Substitutions in a minibinder against a head decoration protein

The target is a head decoration protein from Eubacteriales: MNFTRTTYDNDMEILYSNANLVTFSGTVLAANVTEADEHGKKYVASGSLIDKDGNVVKQTGATGSETLSSTPASILYKTVDVTNGDEACSLIVEGYLRADRVLDGFSDKVVAAIKTALPNIKFI

The starting minibinder is: SPPRGLTEAEYELLREYYPDEAIAEVLKAGTQAAIDAVLAKSDASPEQKRYFMRLMNRAIRAQQ

Predicted structure:
Amino acid sequence: MNFTRTTYDNDMEILYSNANLVTFSGTVLAANVTEADEHGKKYVASGSLIDKDGNVVKQTGATGSETLSSTPASILYKTVDVTNGDEACSLIVEGYLRADRVLDGFSDKVVAAIKTALPNIKFI
Amino acid sequence: SPPRGLTEAEYELLREYYPDEAIAEVLKAGTQAAIDAVLAKSDASPEQKRYFMRLMNRAIRAQQ
Repeated sequence: MNFTRTTYDNDMEILYSNANLVTFSGTVLAANVTEADEHGKKYVASGSLIDKDGNVVKQTGATGSETLSSTPASILYKTVDVTNGDEACSLIVEGYLRADRVLDGFSDKVVAAIKTALPNIKFI
Repeated sequence: SPPRGLTEAEYELLREYYPDEAIAEVLKAGTQAAIDAVLAKSDASPEQKRYFMRLMNRAIRAQQ
């Protein structure tokens, strides 16, 4: 089991600050990861957008027409090992997060949609 | 379907802590006293309760 994710002390920190951080317990689905890594492990990364059903929300669509695969409800606080099935997790619904760590790779249109869906999260 | 002013995800989360009837009574009353009474009914953390209070206020405003 890769709970050596205390090695996640080396993971990219997504919090801008601890001010007003609000989290809830949730479940991240193992189905989010279809291929194991070179060590046979499946991870869902800290900073992933998570919808109400535990799915990772991704950017989809052609360049210039990008959209979100579903509506984000929260952001995953810590990386979760789902190799052996769905796992309990901590989901951020309010707080101050680093834009460069969470929003990197999304188009401007998709970033606007993320911010609309998560109005209690400030991206700094 | 969620009350006006709440997303489905927000409403589903709120329903994990409070019964539908309590949420409906808050929206009908539209007062801080009603919000406070409902928030007292769970063991949610103070931070979680402040988040829920923001949701309830948004939904109340959306009914008006």

All structures and outcomes below come from computational prediction, not measurement, and may not reflect real binding.

Candidate 1. E8->N/E12->W/Q48->L alters the starting design, the first incumbent. Binder E8 rests against target K52, E12 grazes it, and Q48 lies on target F24 while hydrogen-bonding to the T23 backbone. Predicted affinity is much lower. No reliable complex emerges, perhaps because leucine cannot make that hydrogen bond and two acids near the lysine are gone.

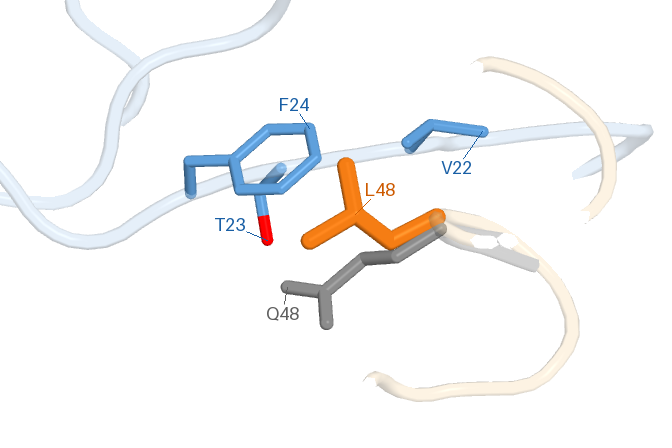
Q48->L overlaid on the incumbent's pose near target V22, T23 and F24, with the old side chain gray, the new one orange and target residues blue. The close-ups each come from a single predicted structure, whose polar contacts are dashed; the text goes by what most predictions agree on, which may be fewer bonds.

Candidate 2. R54->E/R58->H replaces two arginines of binder helix 4: R54 forms a salt bridge with target E94, and R58 brushes target P119 and N120. This is a far poorer predicted binder. Its placement is uncertain, plausibly because an attraction to E94 becomes a repulsion.

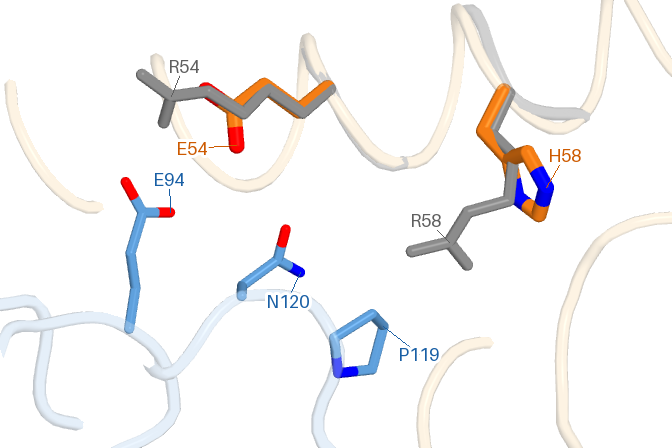
R54->E/R58->H overlaid on the incumbent's pose beside target E94, P119 and N120.

Candidate 3. E12->F/Y17->R/Q48->K/R58->M changes two binder residues lying on target F24, Y17 and Q48, and two with only marginal contacts. The set is predicted to be strongly deleterious. No dependable binding mode remains; charged side chains may be poor replacements around the nonpolar F24 ring.

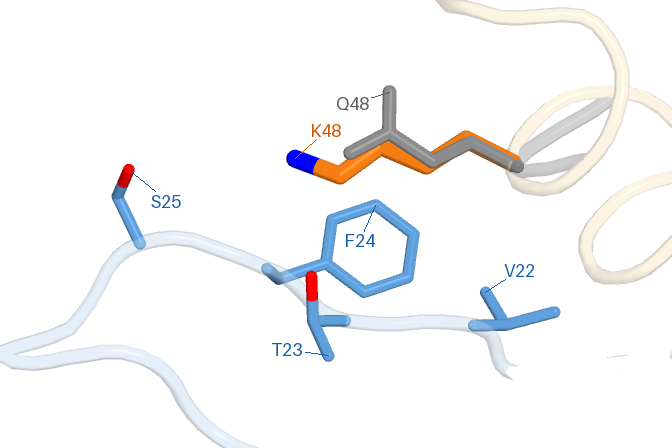
Q48->K overlaid on the incumbent's pose along target V22, T23, F24 and S25.

Candidate 4. In A9->F/L13->M/Q48->F/Y51->V, binder A9 sits against target A73, L13 and Q48 meet F24, and Y51 spans V22, F24, V93 and N120. Predicted affinity falls steeply, and the docking becomes unreliable. Valine is probably too short to cover the tyrosine's patch, although any of the substitutions could contribute.

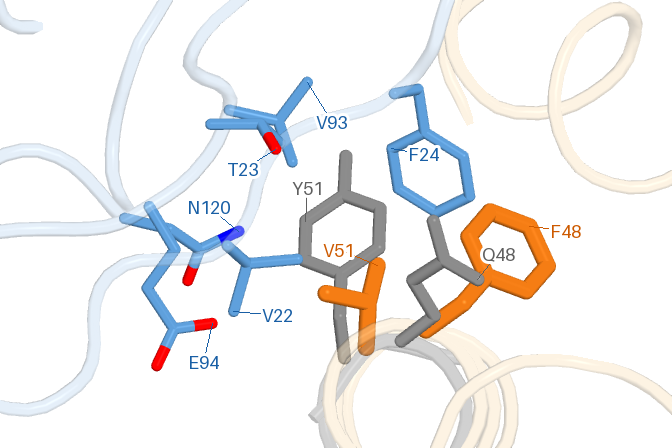
Y51->V/Q48->F overlaid on the incumbent's pose with target V22, T23, F24, V93, E94 and N120.

Candidate 5. Q48->H/F52->N/R54->K involves the binder's hydrogen bond to target T23, its F52 contact with F24 and its salt bridge to E94. The result is a much poorer predicted binder, with no well-defined complex. Lysine keeps the charge but has less reach than arginine, and asparagine gives up aromatic surface; either may matter.

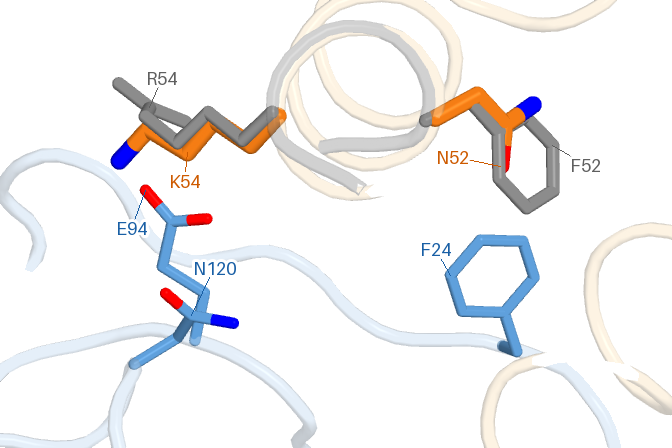
R54->K/F52->N overlaid on the incumbent's pose near target F24, E94 and N120.

Candidate 6. Y51->E/R54->E puts acids in place of the binder ring covering target V22, F24 and V93 and the arginine paired with E94. Predicted affinity is far lower. The model cannot settle on a pose, as might be expected with carboxylates facing a hydrophobic patch and another acid.

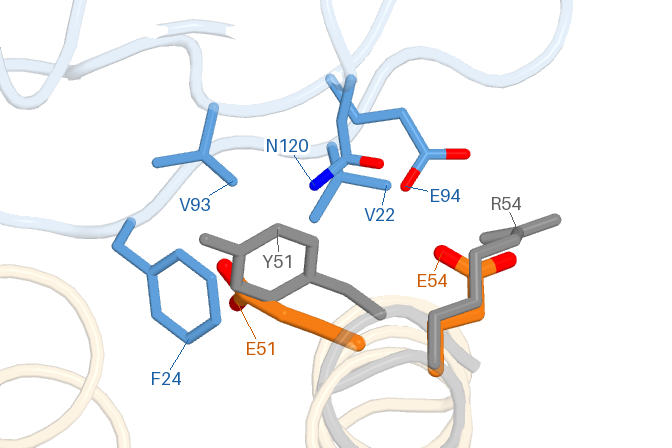
Y51->E/R54->E overlaid on the incumbent's pose against target V22, F24, V93, E94 and N120.

Candidate 7. E8->D/Y17->F shortens the binder acid resting on target K52 and removes the hydroxyl from a ring touching F24. The pair is predicted to be neutral, and the incumbent stays. D8 only skims K52, while F17 still lies against F24, suggesting that the hydroxyl is dispensable.

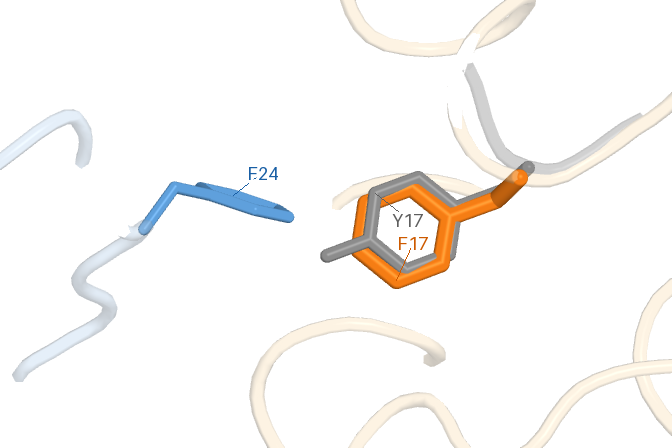
Y17->F next to target F24.

Candidate 8. L13->W/Y17->I/R54->Y/L55->T changes two binder contacts with target F24, the partner of E94, and L55, which just reaches N120. The combination is predicted to be highly deleterious. No credible pose is found, possibly because both the fit around F24 and the charge pair are disturbed.

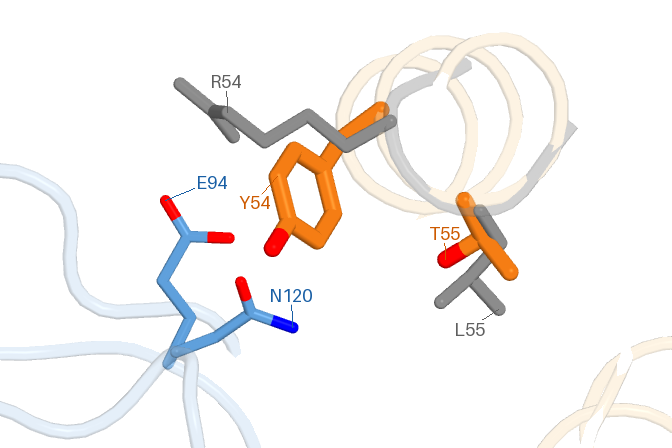
R54->Y/L55->T overlaid on the incumbent's pose near target E94 and N120.

Candidate 9. R54->F/L55->A again replaces the binder's salt-bridging arginine and the leucine at the edge of target N120. Predicted affinity is lower. The complex is poorly defined, and a likely cause is that phenylalanine offers target E94 neither charge nor hydrogen bonds.

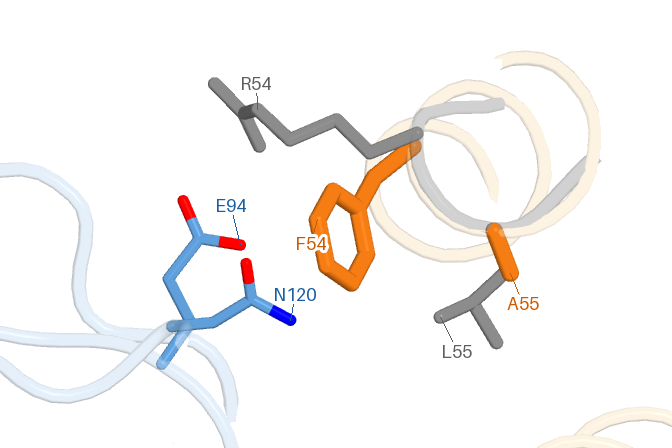
R54->F/L55->A overlaid on the incumbent's pose near target E94 and N120.

Candidate 10. In A44->L/E47->P/Y51->F, binder loop residue A44 has no stable contact, E47 brushes target L21 and V22, and Y51 covers the patch around V22, F24 and V93. This is a far better predicted binder and becomes the incumbent. F51 keeps the tyrosine's contacts and adds E94, L44 grazes F24, and P47 touches as lightly as E47 did. Binder E10 and R58 now hydrogen-bond to target N120. Phenylalanine may suit the largely nonpolar patch, and proline may steady the start of helix 4, but their contributions cannot be separated from the leucine's.

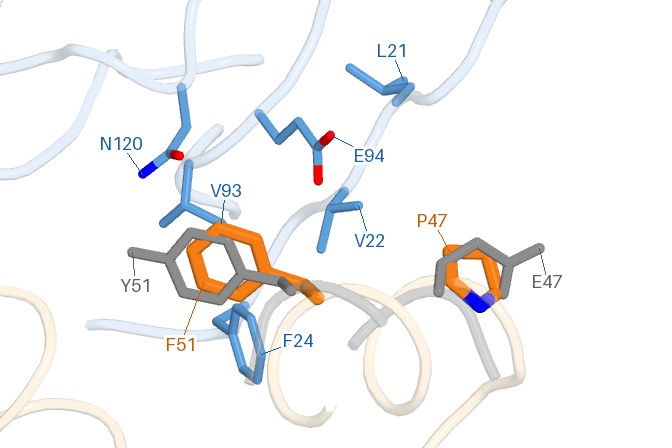
Y51->F/E47->P among target L21, V22, F24, V93, E94 and N120.

Candidate 11. R54->Y/R58->I replaces the binder arginines that engage target E94 and N120, respectively. Predicted affinity drops sharply. The binder has no trustworthy placement, in keeping with the earlier candidates that lack R54.

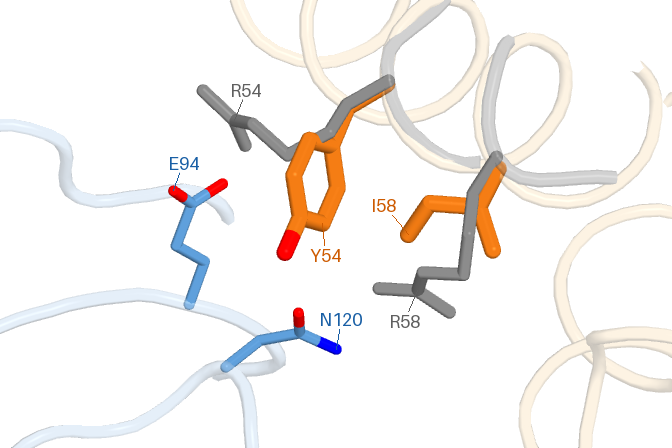
R54->Y/R58->I overlaid on the incumbent's pose beside target E94 and N120.

Candidate 12. Y17->H/R50->F changes a binder ring on target F24 and an arginine that skims N20 and V22. The pair is predicted to be very deleterious, leaving the pose in doubt. Histidine may be too polar for F24, or the loss of a positive charge near target E94 may be costly.

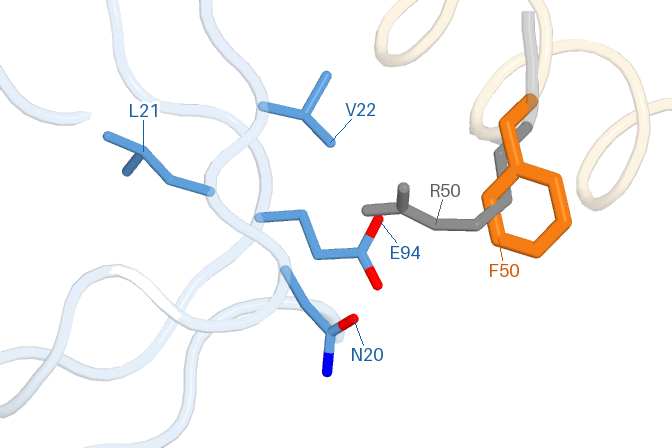
R50->F overlaid on the incumbent's pose near target N20, L21, V22 and E94.

Candidate 13. Y17->F/R58->E revisits the binder tyrosine on target F24 and reverses the charge of the arginine hydrogen-bonded to N120. Predicted affinity is higher, and both substitutions are carried forward. F17 stays on F24 and E58 makes no lasting contact, while R54 gains a hydrogen bond to N120. Since Y17->F belonged to a neutral pair earlier, the gain may come from R54 taking over at N120, though neither substitution is tested alone.

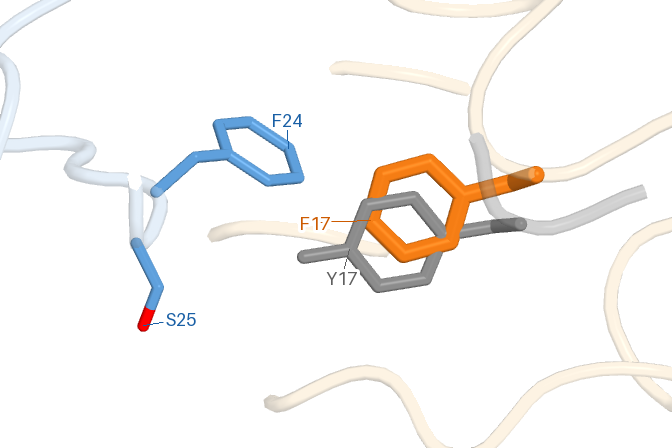
Y17->F beside target F24 and S25.

Candidate 14. F17->K/F51->L/F52->M/L55->F replaces the binder phenylalanines gathered around target F24 and the leucine bordering N120. The candidate is a poorer predicted binder. It adopts a different pose in which none of the new residues keeps hold of the target, suggesting that the aromatic cluster helps fix the original orientation.

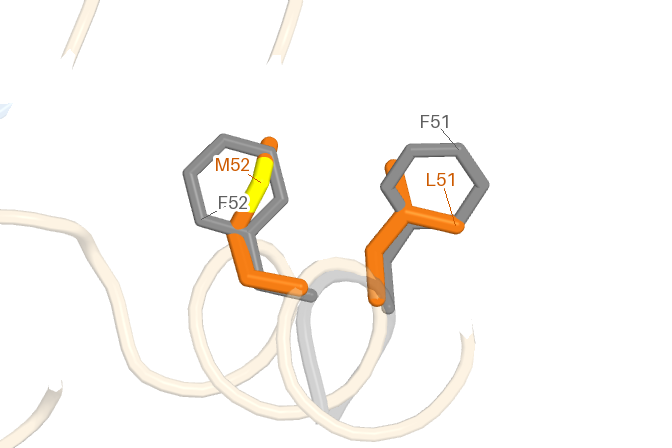
F51->L/F52->M with the old binder laid onto the new pose, where no target residue is close enough to draw.

Candidate 15. A9->Q/R50->F enlarges the binder alanine against target A73 and replaces the arginine near N20 and V22. Predicted affinity is much lower, and no convincing complex forms. Glutamine may crowd A73, but R50->F, shared with candidate 12, is also suspect.

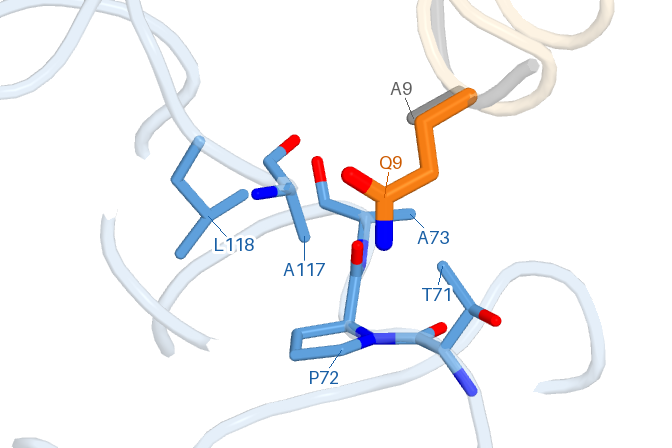
A9->Q overlaid on the incumbent's pose near target T71, P72, A73, A117 and L118.

Candidate 16. L44->V/R54->Y shortens the binder leucine grazing target F24 and replaces the arginine that now engages both E94 and N120. The effect is predicted to be severely deleterious. The pose is unresolved, more probably through loss of the arginine's polar bonds than of the light leucine contact.

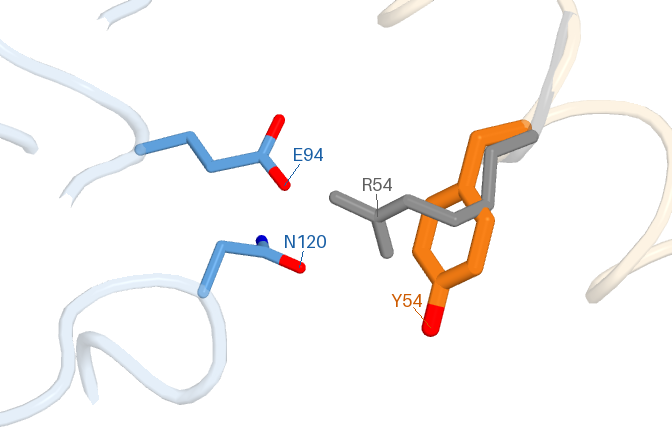
R54->Y overlaid on the incumbent's pose beside target E94 and N120.

Candidate 17. L14->M/A29->E/D43->K/M53->R changes binder residues in helices 1, 2 and 4 and a loop, none in sustained contact with the target. The set is predicted to be beneficial and gives the new incumbent. The new side chains also stay clear of the target, so their contacts do not explain the gain. In this design binder R50 forms a salt bridge with target E94 and L44 rests on F24, possibly through an indirect adjustment.

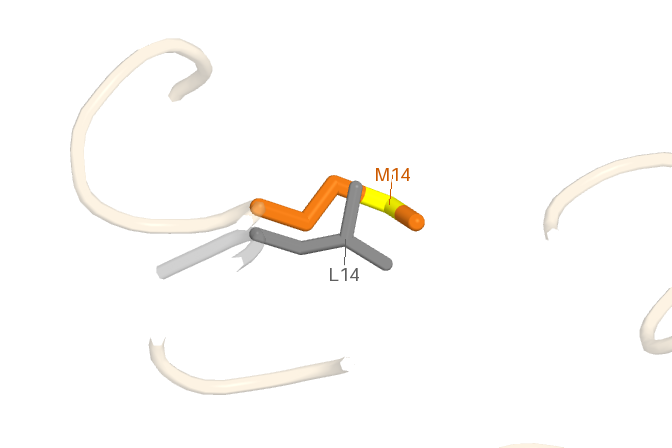
L14->M, with no target residue near enough to draw.

Candidate 18. R50->Q/F51->I/R54->G removes both binder arginines paired with target E94, along with the ring spanning V22, F24 and V93. Predicted affinity is far lower. The model finds no secure placement, presumably because charge pairing and aromatic coverage go together, and glycine may also loosen the helix.

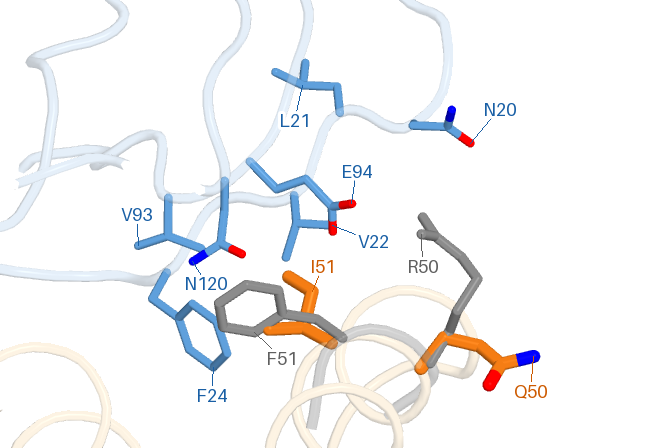
F51->I/R50->Q overlaid on the incumbent's pose with target N20, L21, V22, F24, V93, E94 and N120.

Candidate 19. E12->R/P47->N changes two lightly engaged binder residues, E12 near target K52 and P47 near L21 and V22. This is a much poorer predicted binder. Yet contacts are gained: N47 hydrogen-bonds to the L21 backbone, R12 forms a salt bridge with target D53, and E8 leans on K52. R12 also presses its positive charge against K52, and this repulsion, or the loss of proline's rigidity, may outweigh the additions.

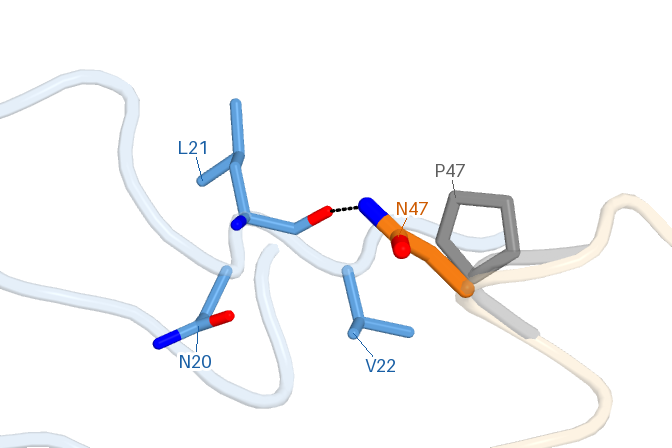
P47->N beside target N20, L21 and V22.

The best design is candidate 17, a far better predicted binder than the start, with a confidently modelled interface. It carries L14->M/Y17->F/A29->E/D43->K/A44->L/E47->P/Y51->F/M53->R/R58->E.

Its sequence is: SPPRGLTEAEYELMREFYPDEAIAEVLKEGTQAAIDAVLAKSKLSPPQKRFFRRLMNEAIRAQQ

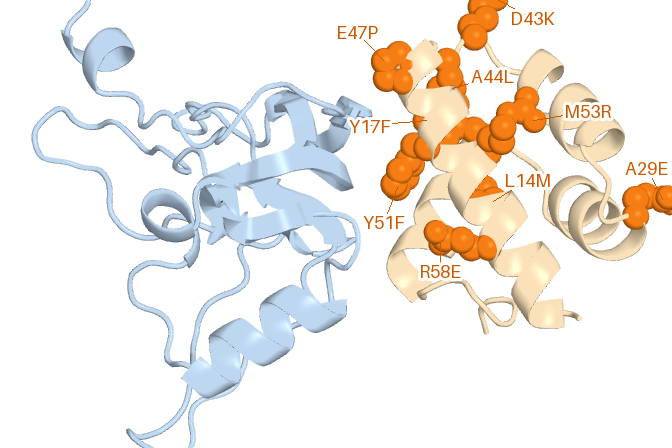
The final complex, with the target pale blue, the binder pale orange and side chains that differ from the start as orange spheres.

The predictions favor a binder that surrounds target F24 with nonpolar side chains: leucines at binder positions 13 and 44 and phenylalanines at 17, 51 and 52. F51 is central, extending across target V22 and V93 to E94 and N120. Polar contacts border this patch. Binder Q48 hydrogen-bonds to the T23 backbone, R50 and R54 pair with E94, and R54 and E10 hydrogen-bond to N120. The favored design also keeps a small alanine at 9 against target A73 and a proline at 47, and needs no arginine at 58.

The predictions disfavor replacing R54 or Q48, putting charged or nonaromatic residues at 17, 51 or 52, and, more tentatively, bringing positive charge close to target K52. Because every candidate combines substitutions, these preferences are inferred from recurring patterns and are not established for any single position.